Changing a nanobody against a Blautia leucine-rich repeat protein

The target is a leucine-rich repeat domain-containing protein from Blautia: MTAIQDKAFYRNEDIVNVTIGNNVVNVGKYAFYQCSGLETVKFGKRVAIINTCAFTQCPNLENVTLPSSIRKIGAKAFYQCTSIKIFKINGSALEYVGKKGLAINKTVTLRLPKKPYSSYRKLIKASSVYVKTKFVKF

The starting nanobody, numbered sequentially along its chain, is: QVQLVESGGGLVQPGGRLRLSCAASGFTSSIDDMQWYRQSPGTERELVAAIMLDINLTDYGDSVKGRFTISRDNAKTTVYLEMNSLKPEDTATYYCSAEYDFKEYWGRGTQVTVSS

In silico complex, binder last:
Amino acid sequence: MTAIQDKAFYRNEDIVNVTIGNNVVNVGKYAFYQCSGLETVKFGKRVAIINTCAFTQCPNLENVTLPSSIRKIGAKAFYQCTSIKIFKINGSALEYVGKKGLAINKTVTLRLPKKPYSSYRKLIKASSVYVKTKFVKF
Amino acid sequence: QVQLVESGGGLVQPGGRLRLSCAASGFTSSIDDMQWYRQSPGTERELVAAIMLDINLTDYGDSVKGRFTISRDNAKTTVYLEMNSLKPEDTATYYCSAEYDFKEYWGRGTQVTVSS
């Protein structure tokens, strides 16, 4: 299976730790929308699309690292994930961030790779983020 | 081919009301997200209201909360902005936008003027 279906865990209250397999390319729209118990997500090496509202309002989700394959982050994909402190984006393939796709919370640090740092920062700011969002190179 | 058309703008007195419409056409599947933005000369474009069409999830800019309401038609191809208790500060060009298939689309805008 190369995709997590739209709404697969829509408003699921029971999942805590998720590993997204290495064959998955697309995380569907609303796949983990309002997953109130979700604490960790590990993304497989081929995830390229995290679609609209995929992780909207996951209040306990901590530390997110996106794989080098990431190309597109949909509108509100990580909107209001209030427990994320560090959000790391690997690779140099990111080409789209939808409106409020990384409007995660007011205290988050976005860790961006050195080489694409300036283009990523510009792309992410254009999508609208909280004013106090911190941008750090790695 | 893909088109967003705003309508309903005009001149209104303070305390008045207006209803803006944004009609979407040329999309081959459902639109994810539609928004209203506004911009006055010399200012940055600001978000007024947004709606996730599939789940009817709405969001508002702080300056319009409680006065403006975004809604959609049953076919999810038109969004509306109900504007109540209008103030001179609401004077702006209002733009409809949509996110669809990882692209952003914009209408040409409609003028709202709140003035005695």

All structures and binding outcomes here are predictions from a modeled interface, not measurements.

Binder D32, in CDR1, forms a salt bridge with target K29 and both touches and hydrogen-bonds to target T52. If the binder carried D32Y, would its predicted binding get stronger?

Result: No, it is predicted to weaken. The mutant cannot be placed reliably on the target, perhaps because tyrosine has no charge to pair with the lysine. The starting design remains the parent.

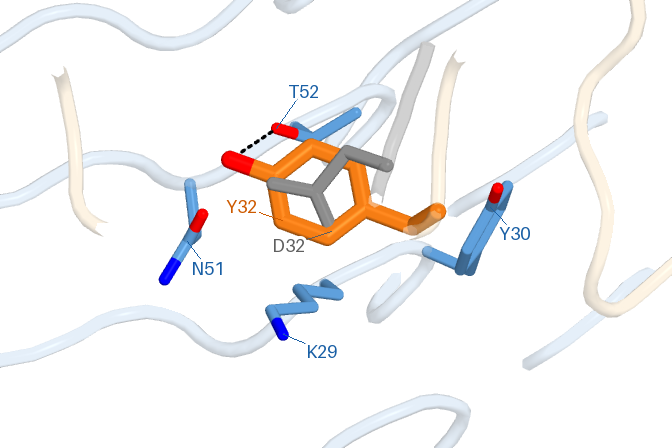
D32Y, with the old side chain in gray, the new one in orange, and target K29, Y30, N51 and T52 in blue. In every panel, a dashed line is a polar contact in that particular model; the text follows the consensus of the predictions, so the two can differ.

In CDR2, binder D54 pairs with the charge of target K7 and rests against target Y30. Would D54E be a step backward?

Result: No, it is a predicted step forward, and this mutant becomes the parent. Glutamate keeps both contacts and also packs against K7, probably helped by the reach of its extra methylene group.

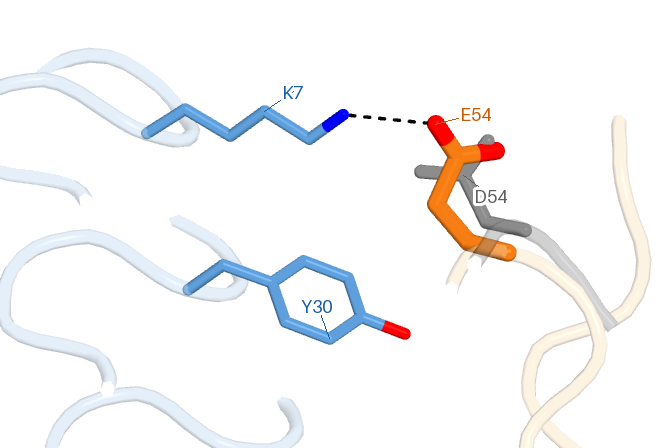
D54E beside target K7 and Y30.

Binder M52, also in CDR2, lies against target C53 and K76. Is predicted binding gained or reduced with M52S?

Result: Greatly reduced in the model, with no dependable bound structure. Small, polar serine probably leaves this nonpolar contact unfilled. The parent keeps M52.

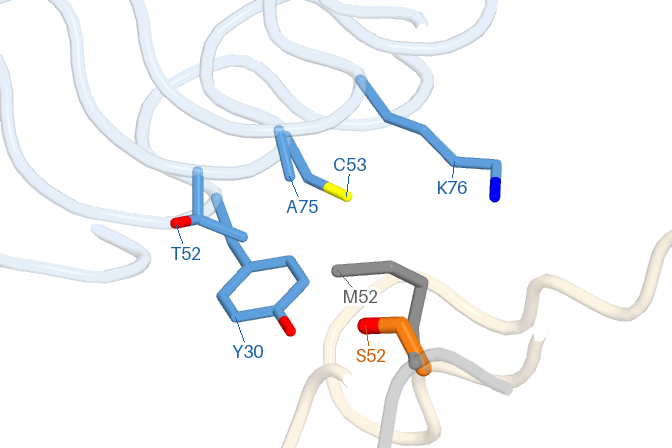
M52S laid onto the parent's pose, near target C53 and K76.

M52I puts a branched side chain at the same contact with target C53 and K76. Should it be considered a predicted gain-of-binding mutant?

Result: Yes, it gains modeled binding and becomes the parent. Isoleucine keeps both partners and adds target Y30 and T52, while binder framework residue Y37 gains a hydrogen bond to target K99. A compact hydrophobic shape seems to fit this patch better than flexible methionine.

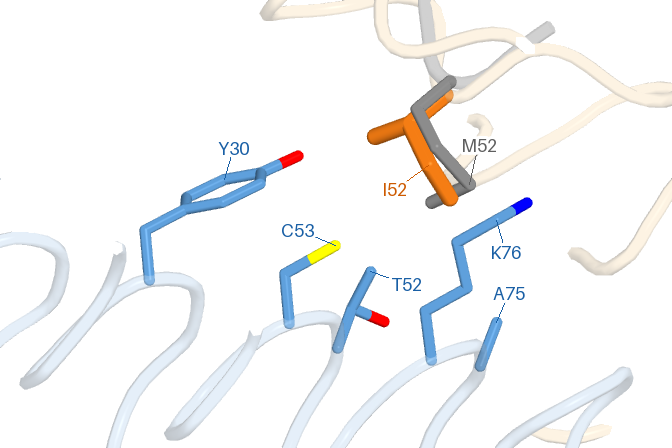
M52I among target Y30, T52, C53 and K76.

In this parent, binder D32 leans on target K29 and forms a salt bridge with it. If the binder now carried D32Y, would its predicted binding get stronger?

Result: No, it is predicted to weaken sharply, and D32 stays. No reliable complex emerges, and the lost charge pair is again a likely cause.

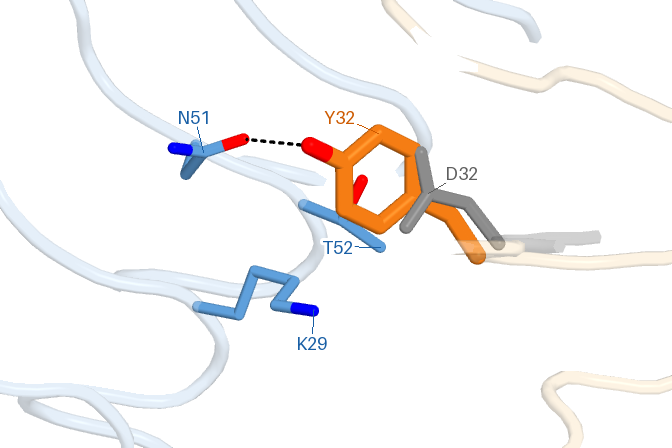
D32Y beside target K29, N51 and T52.

Binder D33, in CDR1, touches target A75. Would D33R be a step backward?

Result: Yes, predicted binding worsens greatly, so the change is dropped. Arginine lies against target K99 instead. Binder Y37 loses its hydrogen bond and packing with that lysine, and binder D59 stops packing against target K100. A long, positive side chain probably disturbs the contacts around these lysines.

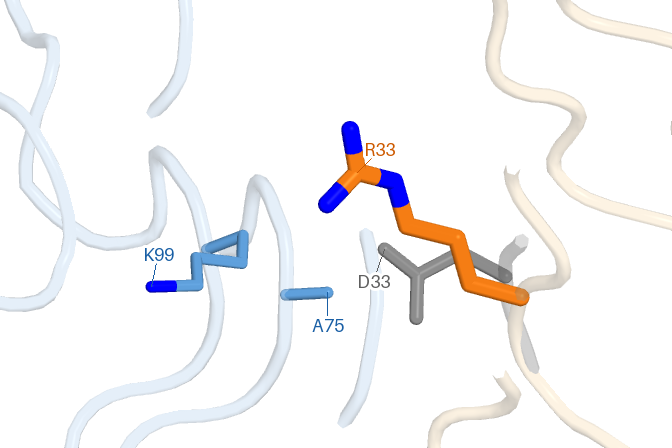
D33R with target A75 and K99.

Binder I52 sits against target Y30, T52, C53 and K76, and binder D59 in CDR2 forms salt bridges with target K76 and K100. In CDR3, F102 covers target I49, N51, K72 and Y96. Is predicted binding gained or reduced with I52V+D59E+F102G?

Result: Heavily reduced in the model, leaving the parent unchanged. The mutant's placement is uncertain. Valine and glycine remove packing surface and glutamate may shift the salt bridges, but no single change can be blamed.

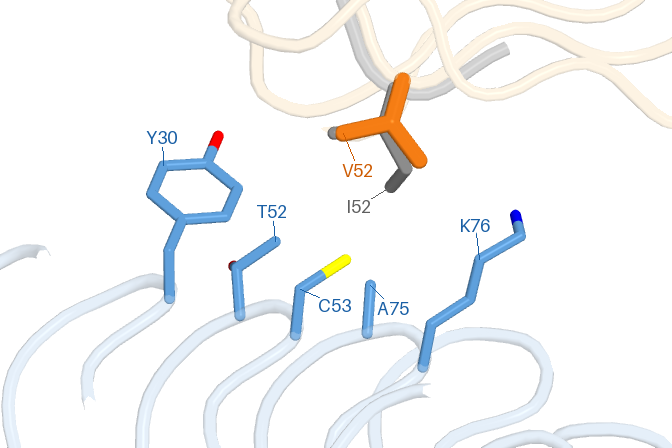
I52V among target Y30, T52, C53 and K76.

D33K replaces the binder aspartate that touches target A75 with lysine. Should it count as a predicted gain-of-binding mutant?

Result: No, it loses a great deal of modeled binding and is set aside. There is no trustworthy structure, but together with D33R it suggests that long, positive side chains fit poorly near the target's lysines.

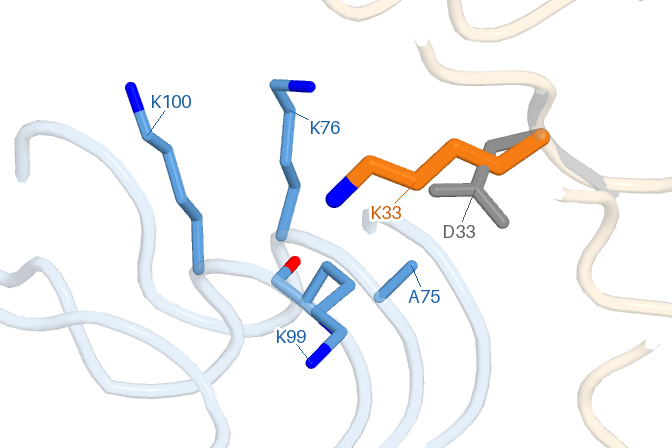
D33K laid onto the parent's pose, near target A75, K76, K99 and K100.

Binder D32 offers a negative charge to target K29. If the binder carried D32R, would its predicted binding get stronger?

Result: No, it is expected to be far weaker, and the parent stands. The bound arrangement is unresolved, but arginine plausibly turns attraction to K29 into repulsion.

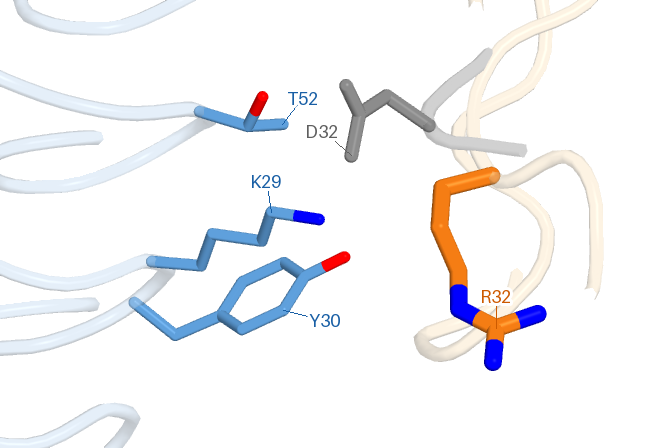
D32R laid onto the parent's pose, near target K29, Y30 and T52.

Binder I52 fills the patch around target C53, binder L57 in CDR2 rests on target K76, and binder K103 in CDR3 only grazes target Y96. Would I52S+L57W+K103M be a step backward?

Result: Yes, predicted binding worsens severely, with no credible placement, and none of the changes is kept. Serine at 52 has already fared badly alone, so it is a suspect, though the bulky tryptophan or the methionine could contribute.

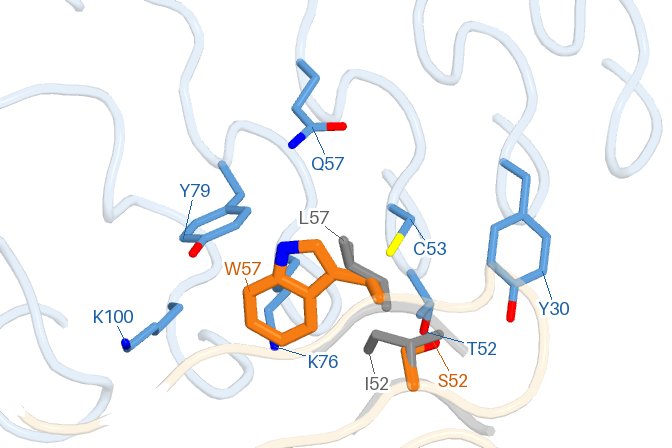
I52S+L57W laid onto the parent's pose, near target Y30, C53, K76 and Y79.

Binder T28 in CDR1 and D101 in CDR3 make no lasting contact with the target, while binder D33 touches target A75. Is predicted binding gained or reduced with T28S+D33A+D101N?

Result: Gained, by prediction, and all three changes enter the parent. S28 and N101 still lack steady partners, and A33 just brushes A75. Binder Q35 now meets target K99, while binder I55 loses contact with target Y10. These shifts do not clearly explain the gain, and no one change can take the credit.

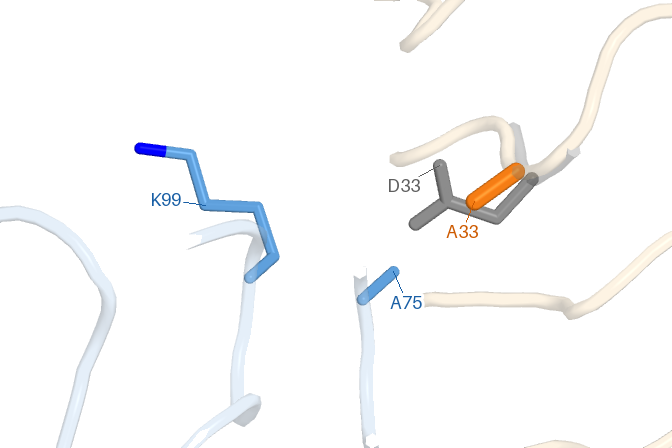
D33A with target A75 and K99.

Binder L57 lies against target K76. Should L57V be considered a predicted gain-of-binding mutant?

Result: No, modeled binding falls steeply, so leucine stays. Valine only skims target Y33 and K76. Although also hydrophobic, it appears too short to pack well against the lysine.

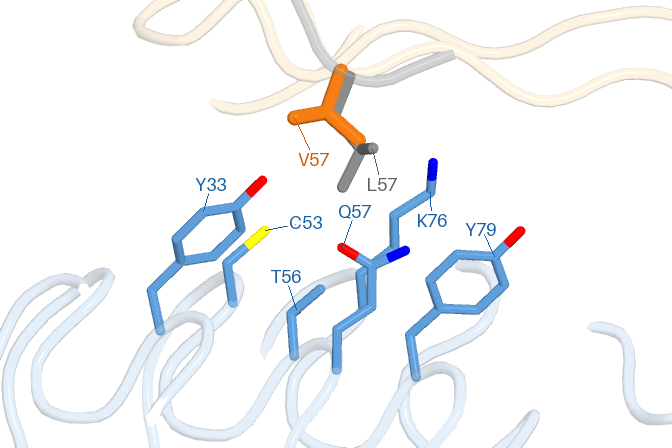
L57V near target Y33, K76 and Y79.

Binder E54 pairs with target K7 and touches target Y30, binder I55 sits against target Y30 and Y33, and binder L57 meets target K76. If CDR2 carried E54F+I55Y+L57V, would predicted binding get stronger?

Result: No, it is predicted to weaken greatly, and the parent is retained. No reliable structure shows why. L57V is costly by itself, so the effect of the two aromatic changes cannot be read here.

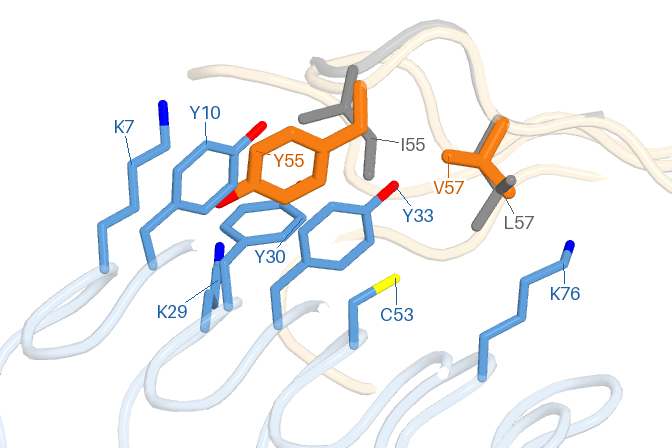
I55Y+L57V laid onto the parent's pose, near target Y30, Y33 and K76.

Binder D32 and CDR3 residue E104 form salt bridges with target K29 and K99 respectively, and binder F102 contacts target I49, N51, K72 and Y96. Would D32K+F102Y+E104W be a step backward?

Result: Yes, a large one in predicted binding, and the mutant is discarded. Its position on the target is doubtful. Removing two acidic partners of lysines is a plausible cause, while the added hydroxyl at 102 cannot be judged separately.

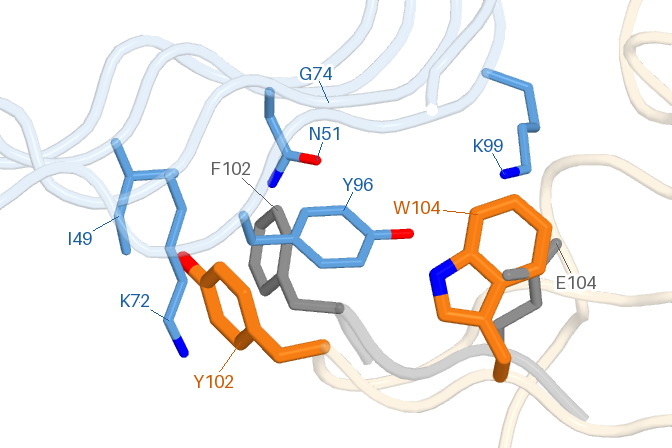
F102Y+E104W laid onto the parent's pose, near target I49, K72, Y96 and K99.

Binder E99, in CDR3, hydrogen-bonds to target Y96 and the backbone of target K99, and lies along target G98 and K99. Is predicted binding gained or reduced with E99D?

Result: Reduced in the model, so E99 stays. Aspartate keeps only the backbone hydrogen bond. The charge is the same, which suggests that the other contacts need glutamate's length.

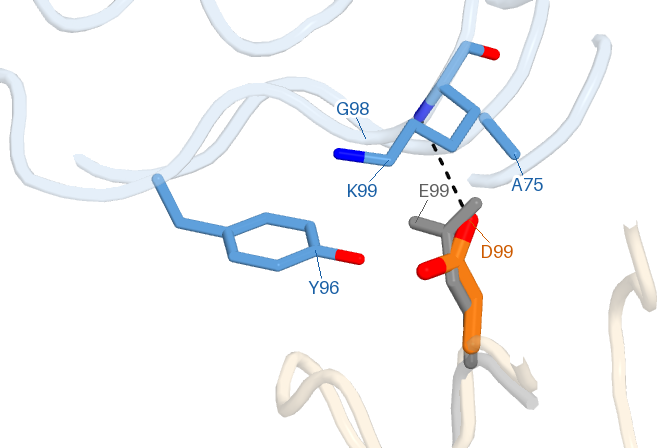
E99D beside target Y96, G98 and K99.

Binder E54 holds a salt bridge to target K7 and rests on target Y30. Should E54Y count as a predicted gain-of-binding mutant?

Result: No, computed binding drops sharply, and E54 is kept. The model finds no convincing complex. An uncharged ring probably cannot make up for the lost pairing with K7.

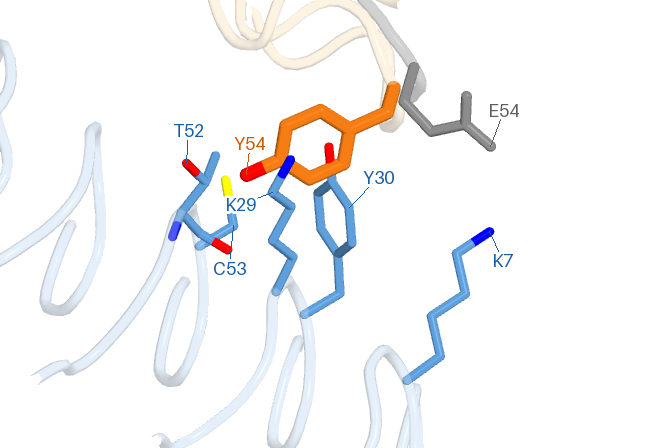
E54Y laid onto the parent's pose, near target K7, K29 and Y30.

The best design carries T28S+D33A+M52I+D54E+D101N. It has a confidently modeled interface and is predicted to bind far better than the starting nanobody.

Its sequence is: QVQLVESGGGLVQPGGRLRLSCAASGFSSSIDAMQWYRQSPGTERELVAAIILEINLTDYGDSVKGRFTISRDNAKTTVYLEMNSLKPEDTATYYCSAEYNFKEYWGRGTQVTVSS

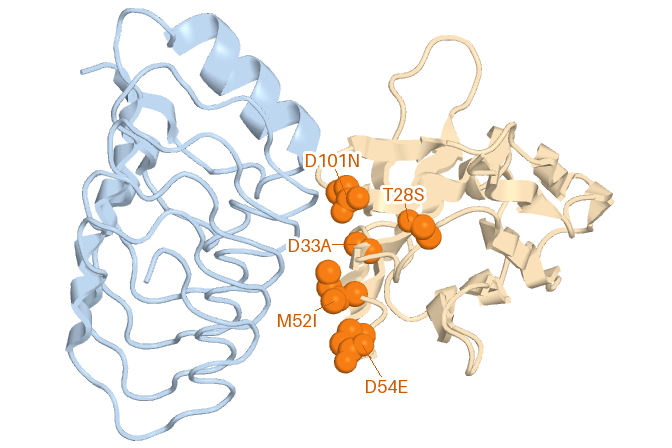
The final complex, with the target in pale blue, the binder in pale orange and the side chains that differ from the start as orange spheres.

Against this target, the predictions favor acidic binder residues facing the target's lysines: D32 at K29, E54 at K7, D59 at K76 and K100, and E104 at K99. Single changes support this at binder positions 32 and 54, whereas 59 and 104 are changed only in combinations. Glutamate does better than aspartate at both 54 and 99, probably through its reach.

They also favor closely fitted hydrophobic side chains: isoleucine at binder position 52 against target Y30, T52, C53 and K76, and leucine at 57 against target K76. In the model, binder I55 covers target Y30 and Y33, binder F102 covers the patch around target I49 and Y96, and binder Q35, Y37 and L47 meet the target's K99 and K100 pair, though none of these is tested alone. Alanine at binder position 33 is accepted alongside S28 and N101.

In the binder, the predictions argue against positive charge at 32 or 33, tyrosine in place of the acids at 32 or 54, serine at 52, and shortening L57 to valine or E99 to aspartate.